# Side-chain changes in a minibinder against a Bradyrhizobium ACT domain protein

The starting design is a 90-residue minibinder that meets an ACT domain-containing protein from Bradyrhizobium jicamae with one strand and one helix. All complexes described here are models, and every binding outcome is a prediction drawn from them rather than a measurement.

Target sequence: MSSAASRASSVAFRAIATDSLAAASQLLADVQRFGLQMVEFRMVVDGEGRAAIDFGIDANPDRDPIVLCSRFARHPSLCSVEVVGDSLVATGGAAS

Starting binder sequence: MELTITVFASSPKLAKKRAKIVKKVEKKLKKIKAVKAKNKKERRDKMIEAAKAAIEAAPSIIGGSTLTIFISFEDNKLRIEIRIEDEDKQ

Here is the predicted structure of the unmutated complex.
Amino acid sequence: MSSAASRASSVAFRAIATDSLAAASQLLADVQRFGLQMVEFRMVVDGEGRAAIDFGIDANPDRDPIVLCSRFARHPSLCSVEVVGDSLVATGGAAS
Amino acid sequence: MELTITVFASSPKLAKKRAKIVKKVEKKLKKIKAVKAKNKKERRDKMIEAAKAAIEAAPSIIGGSTLTIFISFEDNKLRIEIRIEDEDKQ
């Protein structure tokens, strides 16, 4: 799998959801409403309807990824939304 | 805009679910493909509409299955993969 960071200066996000349809629909609607350019979307839904969603957005100097993350995370169907790569992997190494 | 959709099922038991997903996705996308986009913004809006249609077609059929949806957005190409797998395989 290609890293989101290697494609056209994109920012990667990971979301955890308890209602996969509602979460996915809201994320796509927000991307459209915010005028963002989504480059990739991957959702894995288990047999109980919980979802892990990874998506990439073209980098935009006018849009702070941390602010976007908090805006995405306002939806009740989302347990968490994180910016991937810059905040988790680089700072913590392998520690959870 | 170029639109590619692939729906995979991991076993013959899932053939009915796969067929339902294909039918729903094709029905929803027929309306989206009928109107040509005039500019980049309309093309992106149609890509988002198509992505939402694929997601809406899939989750209504999940019971007892694992579902993976992958969507790649390029300038003039949208690629959608939907995979359904038996719950026994992770």

The binder's second strand runs alongside a target strand, with Leu67, Ile69, Ile71 and Phe73 making backbone hydrogen bonds to target Val45, Met43, Phe41 and Val39, respectively. The binder's second helix lies against a target helix: Ile48 and Lys52 touch target Leu28, Ile55 meets Ala24 and the strand residue Phe41, and Glu56 rests on Leu21. Binder Asp45 hydrogen-bonds to target Gln32, and binder Arg44 reaches the target loop at Gln37.

Each variant is compared with the parent sequence, meaning the best design up to that point.

## Pro59→Leu

Leucine at this position in the binder's second helix increases predicted affinity. Proline has no lasting contact with the target, whereas leucine lies against target Ser20 and Leu21, although binder Lys52 loses touch with target Leu28. The gain probably comes from covering more nonpolar surface, and replacing proline may also steady the helix. This variant becomes the parent sequence.

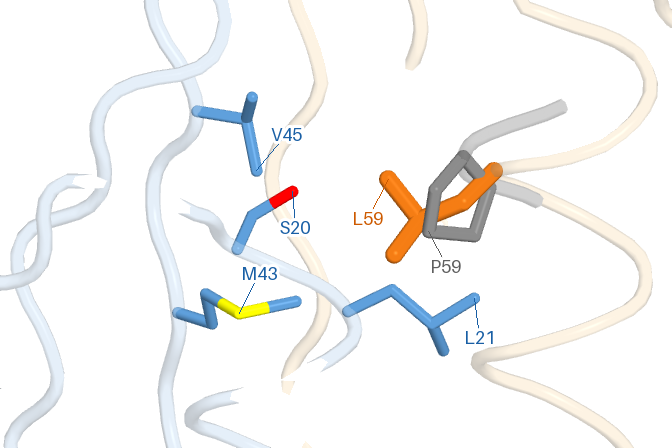
Pro59→Leu near target Ser20, Leu21, Met43 and Val45, with the old side chain in gray, the new one in orange and target residues in blue. Here and below, any dashes link polar atoms that lie close in one sampled model; the text counts only contacts that most of the models share.

## Asp75→Pro

With proline in this binder loop, predicted affinity is essentially unchanged. Neither residue keeps contact with the target, which may be why losing a charge and stiffening the backbone matter little. The parent sequence stays.

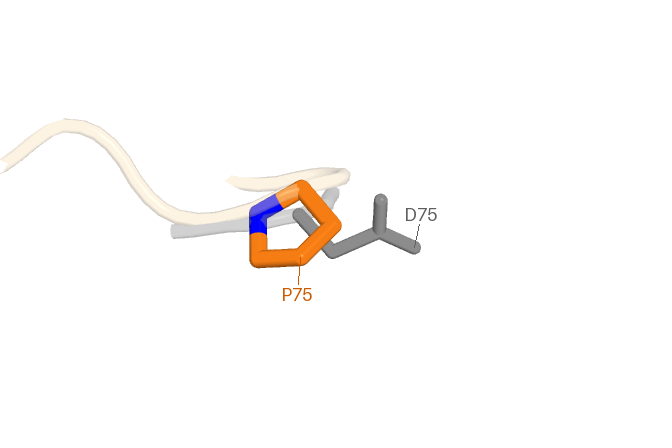
Asp75→Pro, with no target residue near enough to be drawn.

## Leu67→Glu

The glutamate variant scores level with the parent sequence and is set aside. Position 67 keeps its backbone hydrogen bond to target Val45 but no longer packs against it, and binder Phe73 loses contact with target Glu40. This end of the strand seems not to need a hydrophobic side chain.

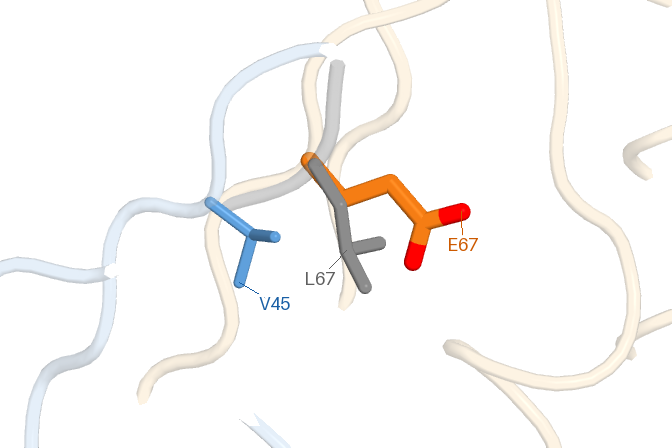
Leu67→Glu beside target Val45.

## Phe73→Tyr

The calculation disfavors tyrosine here, so phenylalanine stays. Phenylalanine sits against target Met38, Val39 and Glu40; tyrosine retains the backbone bond to Val39 but packs against Gln37 instead. Binder Met47 and Ile48 now touch target Met38, and Arg44 touches Gly35, without making up the difference. The added hydroxyl may be hard to accommodate where the plain ring fits.

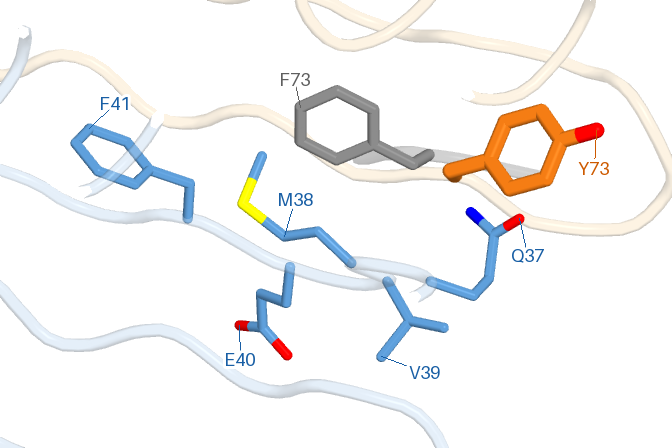
Phe73→Tyr among target Gln37, Met38, Val39, Glu40 and Phe41.

## Ala51→Met

Predicted affinity decreases with methionine at this helix position, and the change is dropped. Alanine only grazes target Leu28, while methionine reaches Leu28, Met38 and Phe41. Binder Phe73, however, gives up target Met38 and Glu40 for Gln37, and Arg44 gains Gly35. The longer side chain appears to compete with Phe73 for space, so its new hydrophobic contacts come at a cost.

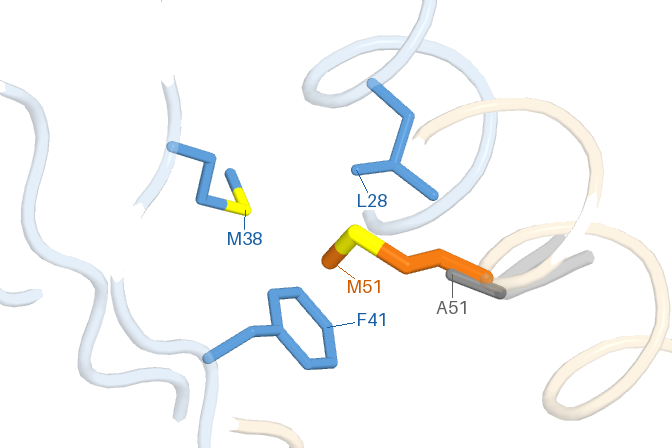
Ala51→Met with target Leu28, Met38 and Phe41.

## Arg44→Ile + Ile48→Lys + Phe70→Met + Phe73→Leu

This variant scores far below the parent sequence and is discarded. The model finds no reliable placement for it, so its contacts cannot be read. In the parent sequence, Arg44 hydrogen-bonds to target Gln37, Ile48 covers Leu28 and Gln32, Phe70 lies across Glu40 and Arg42, and Phe73 meets Met38. A charge beside target Leu28 and the loss of aromatic packing are plausible costs, but their shares cannot be separated.

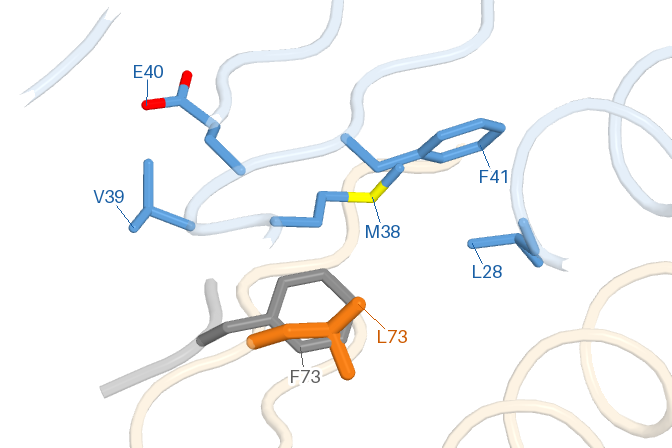
Phe73→Leu with target Leu28, Met38, Val39, Glu40 and Phe41.

## Asp45→Asn + Ala51→Leu + Ile55→Arg + Phe73→Met

The calculation strongly disfavors this combination, which is not kept. How it would dock is uncertain. Arginine brings a charge to where Ile55 meets the nonpolar target residues Ala24 and Phe41, and leucine may crowd position 51 as methionine seems to. The residues contacting target Gln32 and Met38 change too, leaving no single cause identifiable.

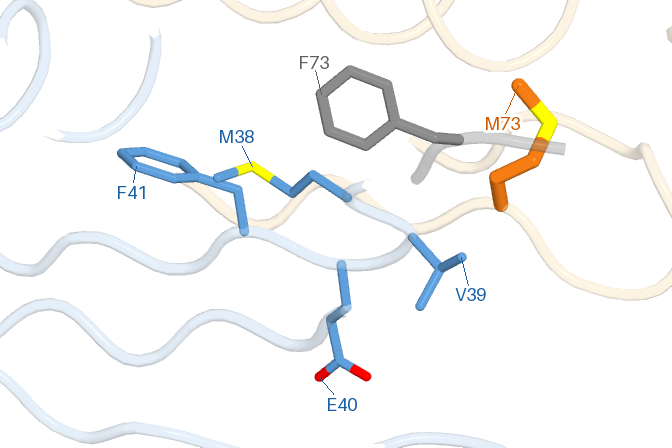
Phe73→Met near target Met38, Val39, Glu40 and Phe41.

## Ile48→Gly + Leu67→Phe + Ile69→Thr + Ile71→Ala

Predicted affinity falls sharply, and the parent sequence stands. The backbone bonds to target Val45, Met43 and Phe41 survive, and Phe67 still packs against Val45. But Gly48 lets go of target Gln32 and scarcely reaches Leu28, while Ala71 no longer packs against Phe41. Elsewhere, binder Ile55 gains target Met43, Leu59 loses Ser20 and Phe73 loses Glu40. Strand pairing apparently cannot compensate for a thinner hydrophobic interface, and glycine may also weaken the helix.

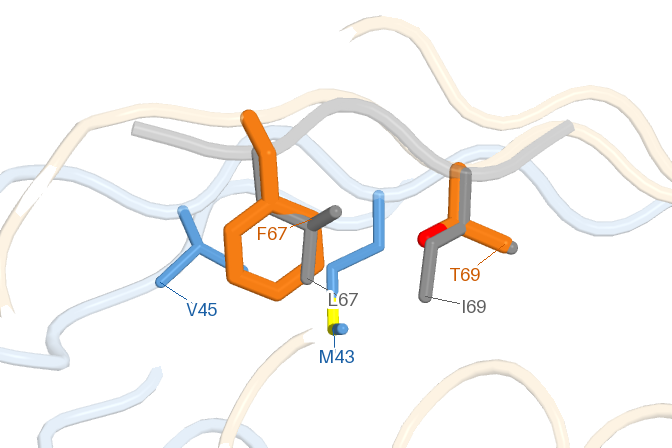
Leu67→Phe + Ile69→Thr beside target Met43 and Val45.

## Arg44→Gly + Ile69→Met + Phe70→Tyr + Phe73→Met

Together these changes score below the parent sequence and are left behind. Gly44 lacks arginine's hydrogen bond to target Gln37, and Met73 only brushes Val39, losing the packing and backbone bond that phenylalanine has. Met69 and Tyr70 preserve their predecessors' contacts. Binder Ile48, Ala51 and Ile55 settle against target Val31, Leu28 and Met43, respectively, while Glu56 leaves Leu21. The losses at positions 44 and 73 are the likeliest explanation, though neither is isolated.

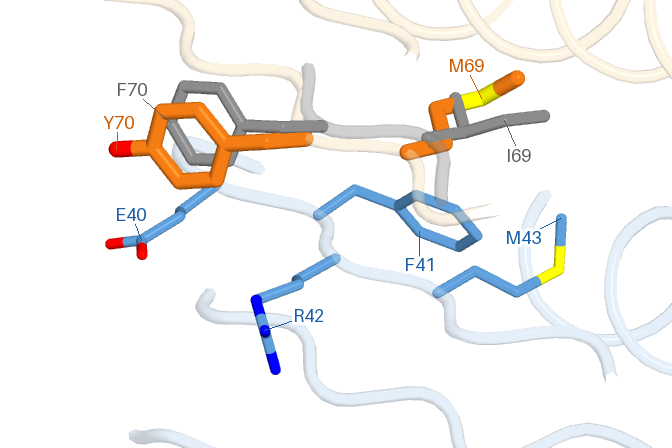
Phe70→Tyr + Ile69→Met along target Glu40, Phe41, Arg42 and Met43.

## Arg44→Trp + Ile48→Leu + Leu59→Ala + Ile71→Glu

A large decrease in predicted affinity follows, and none of these changes is retained. The modeled binding position is too uncertain to assign contacts. Glutamate would put a carboxylate where Ile71 meets target Phe41, and alanine would shorten the side chain covering Ser20 and Leu21. Either could be costly, as could the reshaping opposite target Gln37 and Leu28.

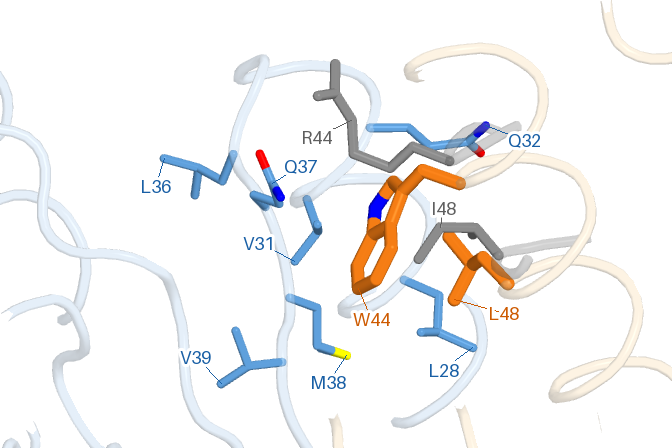
Arg44→Trp + Ile48→Leu, laid onto the parent sequence's pose, with target Leu28, Val31, Gln32, Leu36, Gln37, Met38 and Val39.

## Gly64→Ala

Alanine in this binder loop is neither favored nor disfavored by the calculation. Like glycine, it makes only glancing contact with target Gly47, so the extra methyl group seems to find little to cover. Glycine stays.

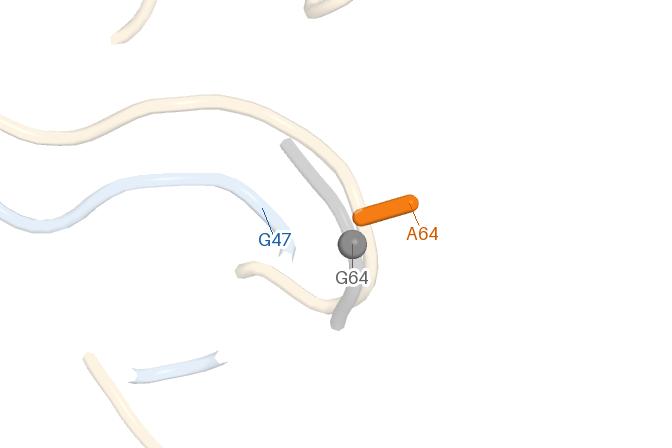
Gly64→Ala near target Gly47.

## Phe70→Tyr

On its own, this tyrosine leaves predicted affinity about where it was and is not adopted. The ring still lies across target Glu40 and Arg42, and a hydrogen bond to Glu40 appears. Such a bond may gain little because both partners could otherwise bond to water.

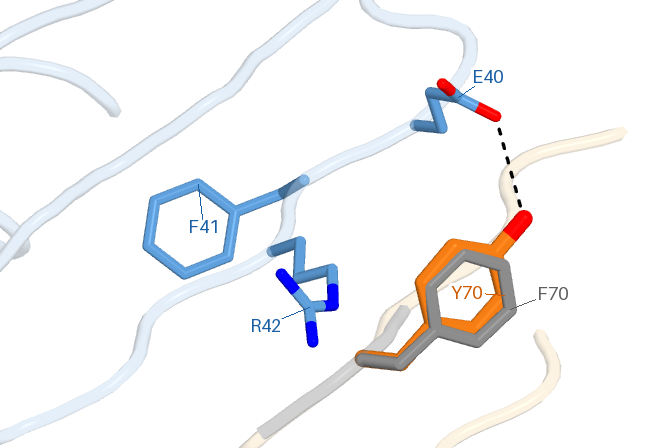
Phe70→Tyr against target Glu40, Phe41 and Arg42.

## Ile48→Val + Leu59→Phe + Leu67→Asp + Ile71→Val

This set is disfavored by the calculation, so the parent sequence holds. Both valines keep the contacts of the isoleucines they replace, and Phe59 extends beyond target Ser20 and Leu21 to Met43 and Val45. Asp67 keeps only its backbone bond to Val45. Binder Asp45 gains a backbone hydrogen bond to target Gln32, while Thr66 loses Asp46 and Phe73 loses Glu40. These mixed shifts do not clearly explain the decrease.

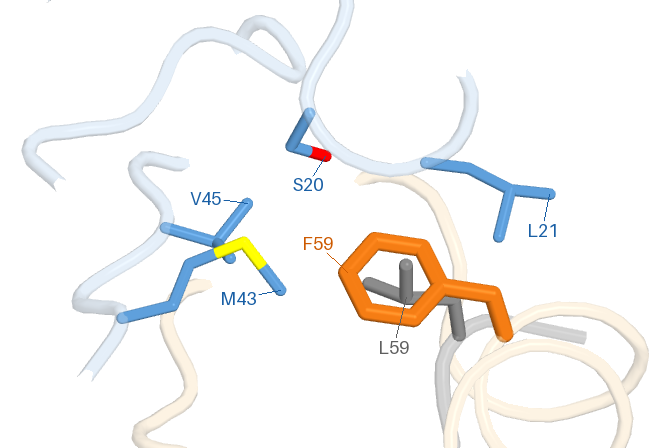
Leu59→Phe among target Ser20, Leu21, Met43 and Val45.

## Ile71→Val

Taken alone, this valine scores about the same as the parent sequence, which is retained. It preserves both the backbone bond and the packing with target Phe41, although binder Thr66 loses contact with target Asp46. A slightly smaller branched hydrophobic residue seems sufficient, so this change is unlikely to account for the preceding decrease by itself.

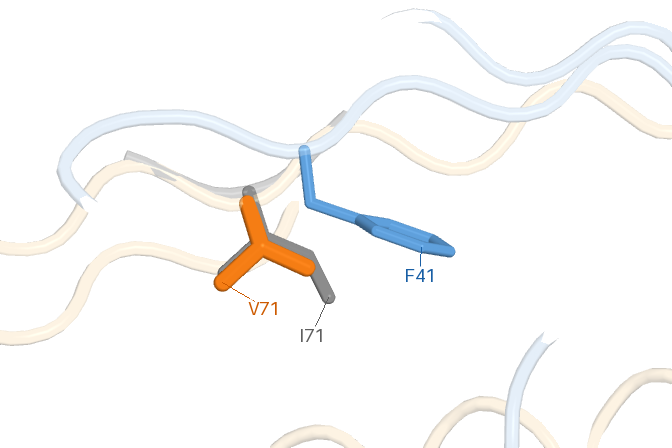
Ile71→Val against target Phe41.

## Arg44→Thr + Ala51→Gln + Thr68→Phe + Phe70→Tyr

The combination scores well below the parent sequence and goes no further. Gln51 and Phe68 turn faint contacts into packing against target Leu28 and Val44, and Tyr70 still covers Glu40 and Arg42. However, Thr44 hardly reaches target Gln37, binder Phe73 stops packing against Met38 and Val39, and Thr66 leaves Asp46. Since Tyr70 is neutral alone, suspicion falls on the other changes; a larger residue at 51 again coincides with disturbance of Phe73.

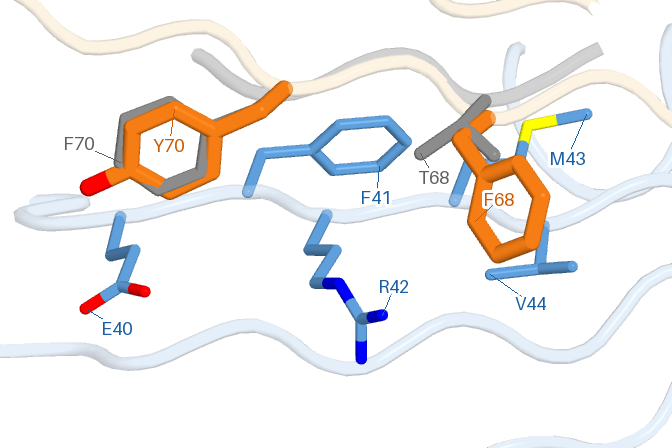
Phe70→Tyr + Thr68→Phe along target Glu40, Phe41, Arg42, Met43 and Val44.

## Phe70→Leu

Leucine makes no appreciable difference to predicted affinity and is not carried forward. It keeps the contact with target Arg42 and gives up the one with Glu40, suggesting that this position does not require an aromatic ring.

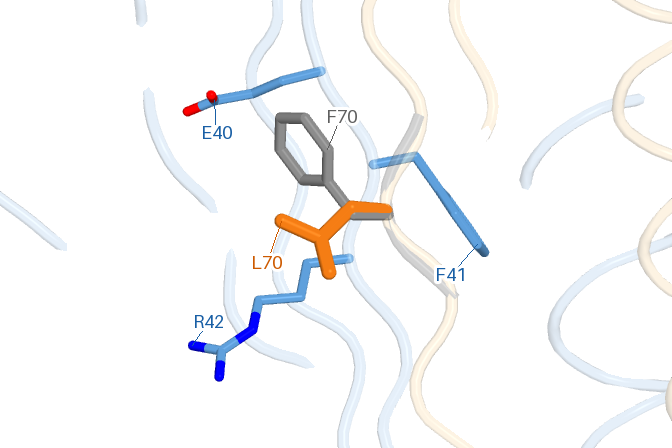
Phe70→Leu beside target Glu40, Phe41 and Arg42.

## Ser65→Asp + Thr66→Lys + Leu67→Asn + Asp75→Pro

This variant scores above the parent sequence and replaces it, with all its changes carried forward. Threonine at loop position 66 touches target Asp46, while lysine reaches both Asp46 and Gly47. Asn67 maintains the backbone bond and packing with target Val45, and positions 65 and 75 still have no persistent target contact. Binder Thr68 gains target Arg42 as Phe73 loses Glu40. A positive charge near the acidic Asp46 could help, but no variant isolates the lysine, so the gain belongs to the group.

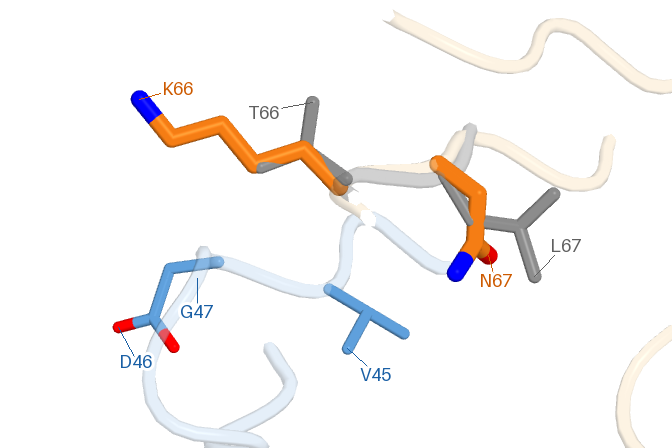
Leu67→Asn + Thr66→Lys near target Val45, Asp46 and Gly47.

## Ser72→Asn

Asparagine scores on a par with the new parent sequence, and serine stays. Both only skim target Val39, so this strand position seems to contribute little through either small polar side chain.

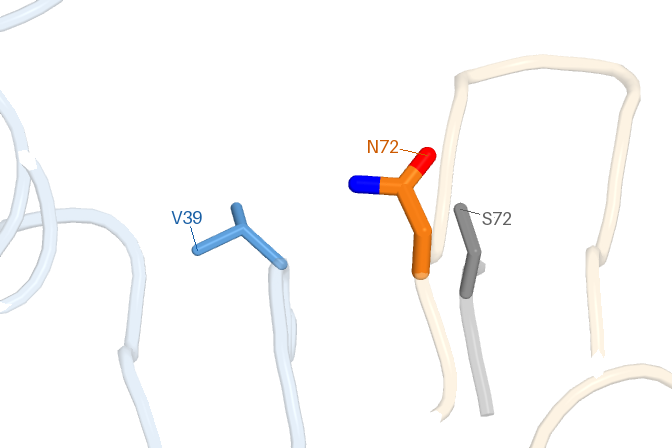
Ser72→Asn near target Val39.

## The resulting design and the target's preferences

The best design carries Pro59→Leu + Ser65→Asp + Thr66→Lys + Leu67→Asn + Asp75→Pro. It scores above the starting design, and its interface is predicted with confidence.

Final binder sequence: MELTITVFASSPKLAKKRAKIVKKVEKKLKKIKAVKAKNKKERRDKMIEAAKAAIEAALSIIGGDKNTIFISFEPNKLRIEIRIEDEDKQ

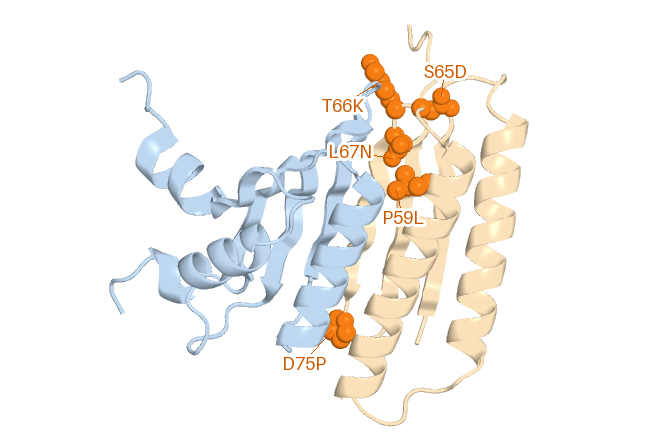
The whole final complex, with the target in pale blue, the binder in pale orange and side chains that differ from the start as orange spheres.

The predictions favor a binder strand paired with target Val39, Phe41, Met43 and Val45, backed by fitted hydrophobic side chains. Phenylalanine at binder position 73 suits target Met38 and Val39, and isoleucine or valine at 71 suits Phe41. On the binder helix, Leu59 is favored against target Ser20 and Leu21, and alanine at 51 appears to leave room for Phe73. Ile48 and Ile55 cover target Leu28, Ala24 and Phe41, though the evidence for keeping them comes only from combined changes.

Polar residues line the edges of the best model: binder Arg44 hydrogen-bonds to the backbone of target Gly35 and touches Gln37, Asp45 bonds to Gln32, and Lys66 lies beside Asp46. The calculation allows latitude at binder position 67, which accepts polar residues, and at 70, which accepts tyrosine or leucine.

It disfavors tyrosine at binder position 73 and methionine at 51. It also disfavors combinations that remove Arg44, put charges at 48, 55 or 71, or cut 48 and 71 down to glycine and alanine. Added contacts can accompany lower predicted affinity, particularly when they displace the packing around target Met38.